# Shaping a minibinder for small t antigen

A tryptophan, with its broad aromatic rings, sits in a loop of the target, the small t antigen of B-lymphotropic polyomavirus. Every structure and binding effect described here is computed, not measured.

Target sequence: MDQTLSKEERNELMDLLQITRAAWGNLSMMKKAYKNVSKLYHPDKGGDSAKMQRLNELFQRVQVTLMEIRSQCGSSSSQVAWFFWDENFRTLGAFLGEKFNEKIIGLYPTCTKFVRANCNCIVCLLKKQHAGTKKNLKKPCLVWGECWCYKCYLVWFGFPEDFTSFRYWTLLMANMDLSMLKLWTELGF

Starting 67-residue minibinder: QNNFGMTPEEIDAVSSQLTIIISRRVKRYAKIEGLSEEEFREMVIAEVKKRRPDFPLSKIKKLIDEV

Each mutant is compared with the running best, initially the starting design. That design cannot be placed reliably on the target, so what its residues touch is unknown. All replacements are in the binder.

## The binder's helices and loops

How does leucine 18 to isoleucine, in the first helix, affect binding strength? Predicted strength is about the same, perhaps because both side chains are hydrophobic and equal in size. Leucine stays.

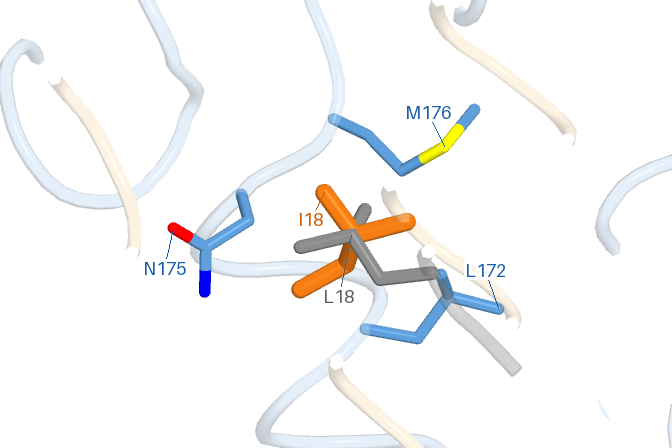
Leucine 18 to isoleucine, with the old side chain gray, the new one orange, and target Leu172, Asn175 and Met176 blue. Throughout, dashed lines are the polar contacts of just the one model drawn; a bond that most other predictions lack is treated as absent in the text.

If the second helix takes glutamate 42 to lysine, is binding predicted to drop? Probably, yes. No contacts are available to explain this charge reversal's effect, and it is not kept.

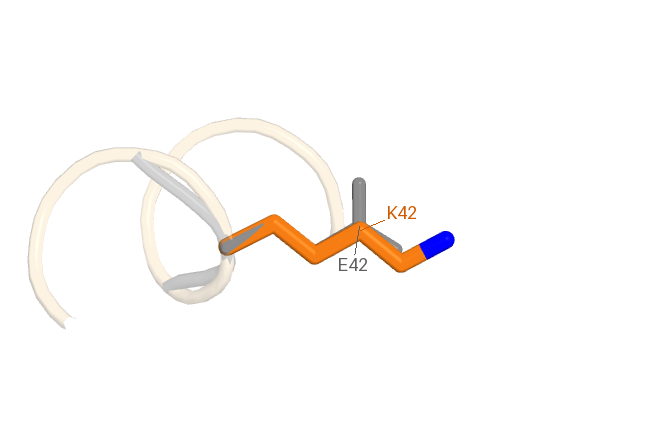
Glutamate 42 to lysine, with no target residue close enough to draw.

Do asparagine 2 to leucine in the opening loop, arginine 24 to methionine in the first helix and glutamate 39 to glutamine in the second make a better, worse or equivalent binder? Roughly equivalent, as modelled, despite the loss of two charges. None is retained.

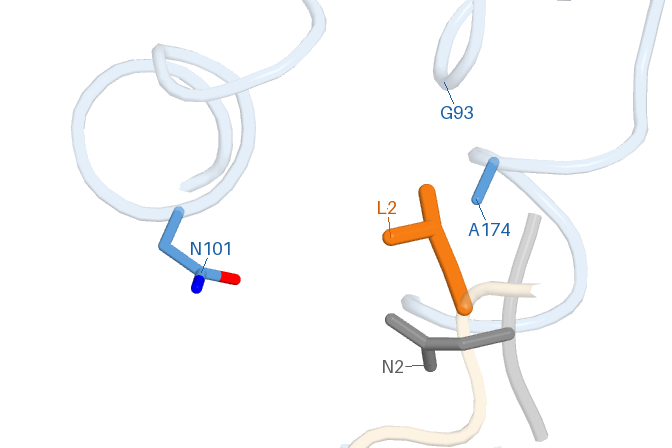
Asparagine 2 to leucine, with target Gly93, Asn101 and Ala174.

Is binding favored by combining glutamate 33 to lysine in the first helix, leucine 35 to methionine in the connecting loop and alanine 46 to glutamate in the second helix? It is predicted to be disfavored. No single replacement can be blamed, and all are discarded.

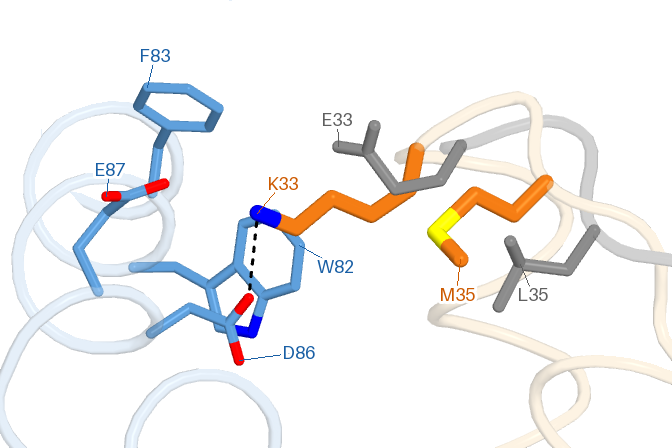
Glutamate 33 to lysine and leucine 35 to methionine, with target Trp82, Phe83, Asp86 and Glu87.

What is the effect of asparagine 2 to serine and methionine 6 to valine in the opening loop, plus tyrosine 29 to tryptophan in the first helix? Negative, by prediction. The cause is unresolved, and the mutant is set aside.

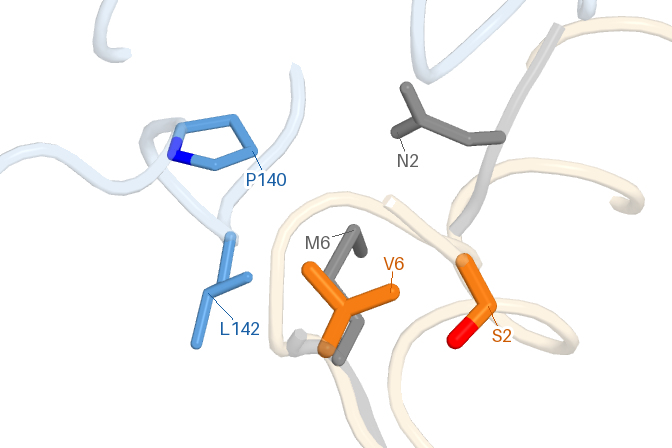
Methionine 6 to valine and asparagine 2 to serine, with target Pro140 and Leu142.

How does binding respond to phenylalanine 4 to leucine and methionine 6 to aspartate in that loop, with glutamine 17 to tyrosine in the first helix? Its computed strength hardly changes, though opposing effects could be cancelling. The running best stands.

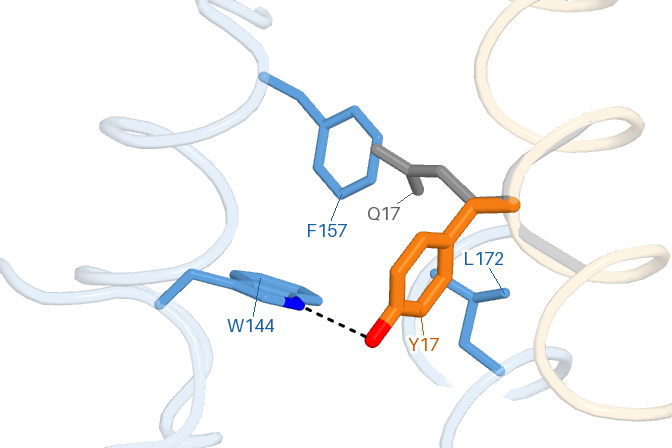
Glutamine 17 to tyrosine, with target Trp144, Phe157 and Leu172.

With leucine 35 to tryptophan in the connecting loop, is binding expected to fall? No, it is expected to stay level. The new rings rest against target Trp82 and Trp85, but this aromatic contact brings no evident gain and is not carried forward.

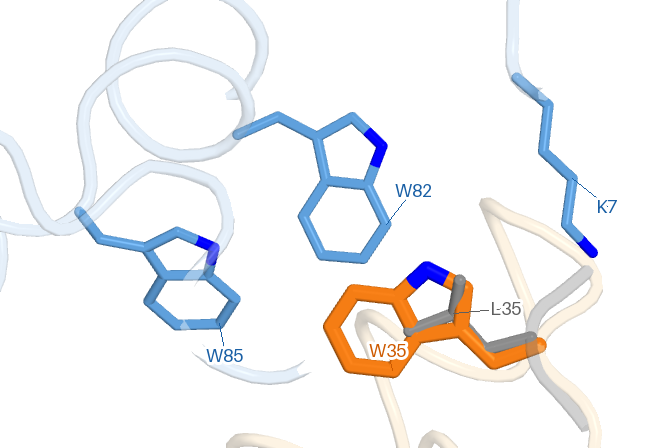
Leucine 35 to tryptophan, with target Lys7, Trp82 and Trp85.

Does arginine 25 to isoleucine, in the first helix, leave the binder better, worse or equivalent? Worse, in the prediction, so arginine stays. A short, branched side chain may lack the reach this position needs.

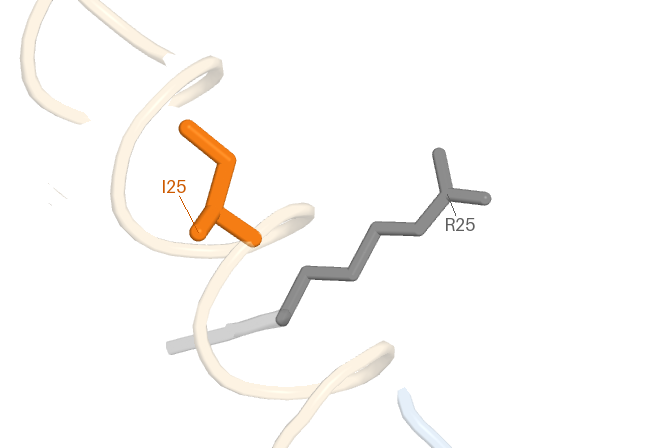
Arginine 25 to isoleucine, with no target residue near enough to show.

Does isoleucine 21 to leucine, one turn earlier, favor binding? It probably disfavors modelled binding and is not adopted. The two are isomers, so any loss would suggest that shape matters here.

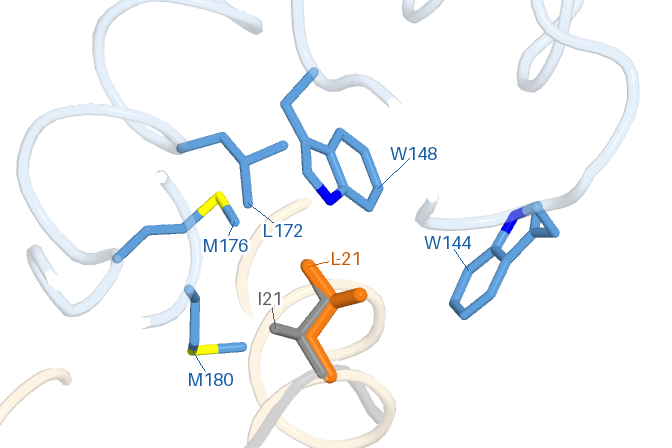
Isoleucine 21 to leucine, with target Trp144, Trp148, Leu172, Met176 and Met180.

What effect comes from glycine 5 to glutamate in the opening loop, with glutamate 10 to tyrosine and glutamate 33 to tryptophan in the first helix? The predicted effect is negative, and the mutant is dropped. Flexibility, charge and bulk change together, obscuring the cause.

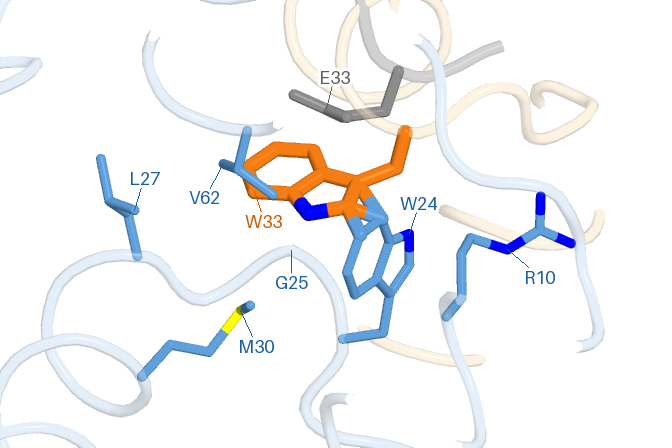
Glutamate 33 to tryptophan, with target residues including Arg10, Trp24 and Leu27.

What does glutamate 38 to lysine, early in the second helix, do to binding strength? Computed strength decreases, so glutamate remains. Negative charge tends to stabilize the start of a helix, which may be why lysine is less suitable.

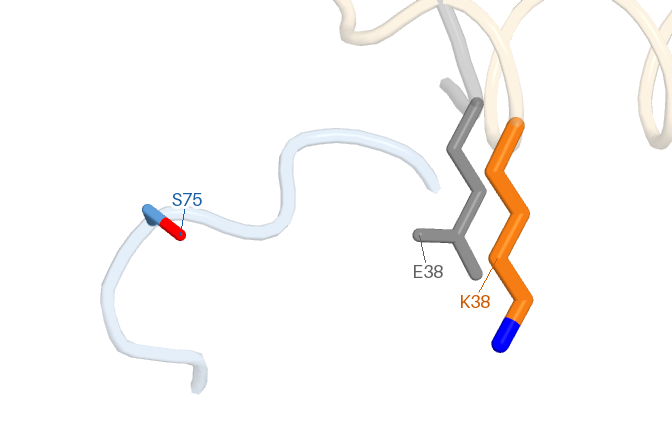
Glutamate 38 to lysine, with target Ser75.

## The early turns of the binder's first helix

Given isoleucine 11 to valine, is binding predicted to weaken? No, it is predicted to hold about level. The smaller side chain lies against target Leu171 without apparent advantage, and isoleucine stays.

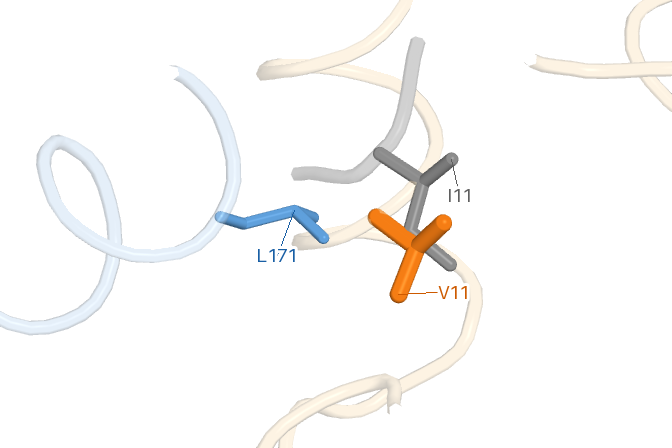
Isoleucine 11 to valine, with target Leu171.

Is the binder better, worse or equivalent with glutamate 10 to serine? Worse, as computed, and serine is rejected. The mutant carrying tyrosine here also lost ground, which is consistent with a need for a long acidic side chain.

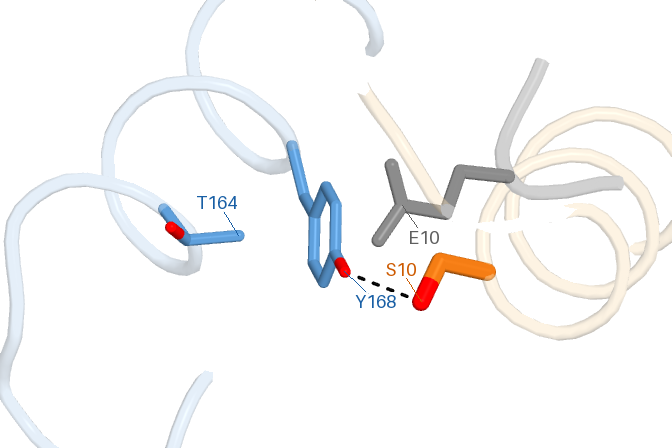
Glutamate 10 to serine, with target Thr164 and Tyr168.

Does leucine 18 to asparagine favor or disfavor binding? It disfavors predicted binding, and leucine is kept. Since isoleucine is tolerated and polar asparagine is not, this position seems to need hydrophobic character.

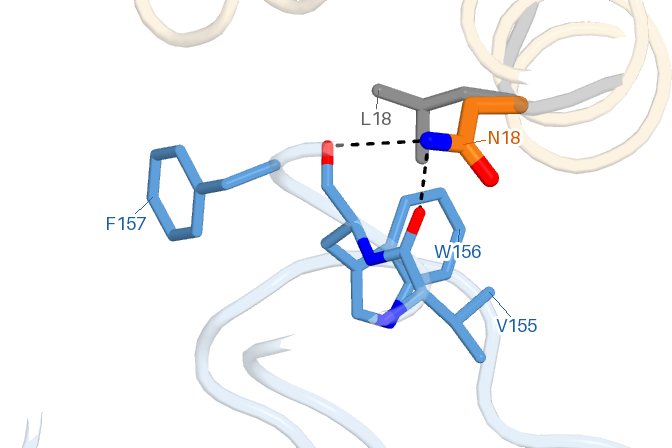
Leucine 18 to asparagine, with target Val155, Trp156 and Phe157.

What is the effect of alanine 13 to valine? The predicted effect is strongly positive, and this mutant becomes the running best. Valine nestles against target Tyr168. Its extra methyl groups plausibly cover more of the aromatic ring than alanine can, helping to seat the helix.

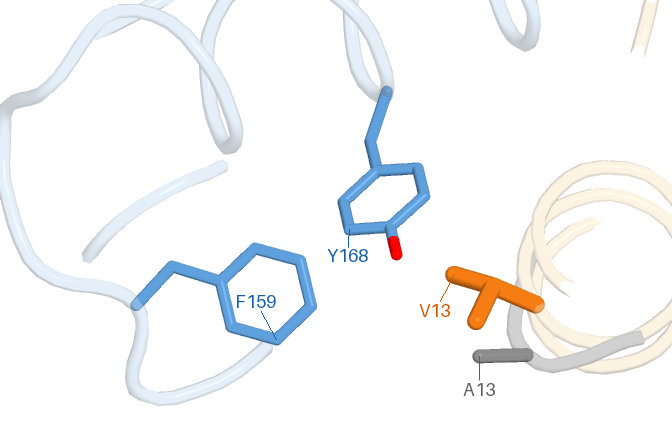
Alanine 13 to valine, with target Phe159 and Tyr168.

## The binder's helical faces

Binder Met43, in the second helix, now leans on target Trp82, so how does methionine 43 to leucine affect binding? Predicted strength increases, and leucine joins Val13 in the running best. Leu43 has no consistent target partner in this mutant, the binder shifts, and its Gln17 loses contact with target Leu172. These contacts do not explain the gain, though the less flexible leucine might steady the binder's fold.

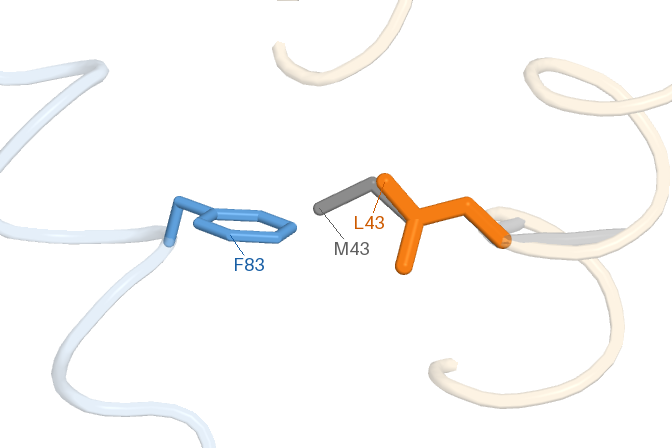
Methionine 43 to leucine, with target Phe83.

Is binding predicted to drop with isoleucine 11 to arginine in the first helix, plus alanine 46 to glutamate and glutamate 47 to glutamine in the second, where only Glu47 has a steady partner, target Trp82? No, it is predicted to rise slightly, and all three are kept. Glu46 settles against target Met29, Gln47 just grazes target Asn26 and Phe83, and Arg11 makes no lasting contact. Glutamate's longer reach at position 46 may help, but it also appears in an earlier mutant that fared worse, and no replacement here is tested alone.

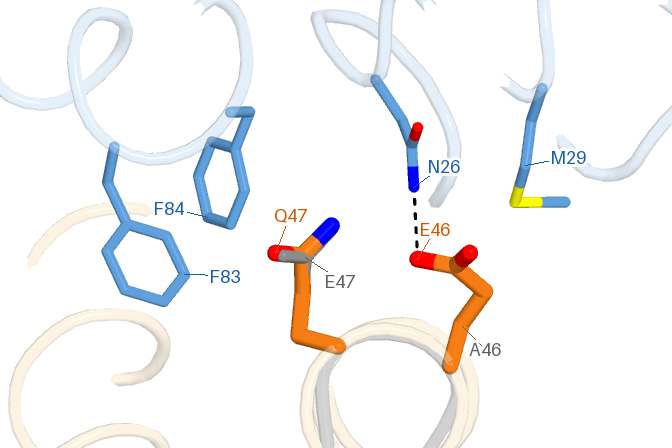
Glutamate 47 to glutamine and alanine 46 to glutamate, with target Asn26, Met29, Phe83 and Phe84.

## The whole interface

The best design overall carries Arg11, Val13, Leu43, Glu46 and Gln47. It has a confidently modelled interface and is predicted to bind far better than the start.

Its sequence: QNNFGMTPEERDVVSSQLTIIISRRVKRYAKIEGLSEEEFRELVIEQVKKRRPDFPLSKIKKLIDEV

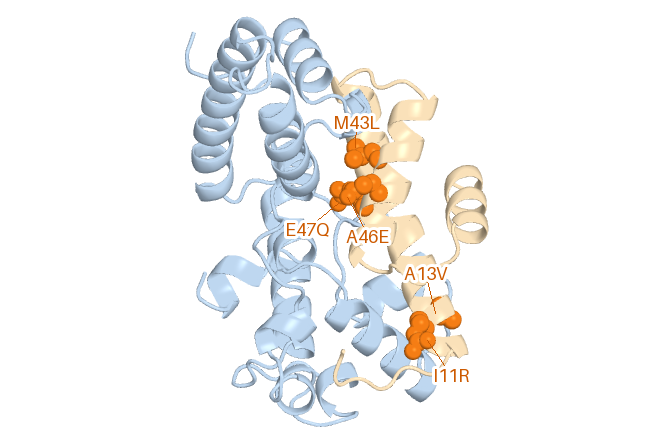
The final complex, with the target pale blue, the binder pale orange and the side chains that differ from the start as orange spheres.

What does this target want from a binder? The predictions favor a hydrophobic face along the first helix. Valine at position 13, against target Tyr168, has the clearest support. Binder Val14 meets target Leu171, and binder Leu18 meets target Leu172 and Asn175. Binder Ile20 and Ile21 lie against target Trp144 and Phe157, with Ile21 also reaching target Trp148, Leu172 and Met176.

Nonpolar contacts extend to either side. In the opening loop, binder Phe4 meets target Phe100, and binder Met6 meets target Leu171. In the second helix, Leu43 now touches target Ala22, while binder Glu46 rests on target Met29.

Polar partners complete the modelled interface. Binder Glu10, Glu33 and Arg51 form salt bridges with target Arg167, Arg10 and Asp177, respectively. Binder Gln17 hydrogen-bonds to target Tyr153, and binder Tyr29 to the backbone of target Trp24. The long side chain of binder Arg25 lies along target Phe83 and Met180. Many of these roles are never tested singly.

Judging from mutants of the starting design, the predictions disfavor serine at binder position 10, asparagine at 18, isoleucine at 25 and lysine at 38, and probably leucine at 21 and lysine at 42. They favor preserving the hydrophobic face and its charged neighbors, with modest extra bulk at position 13 and leucine at 43.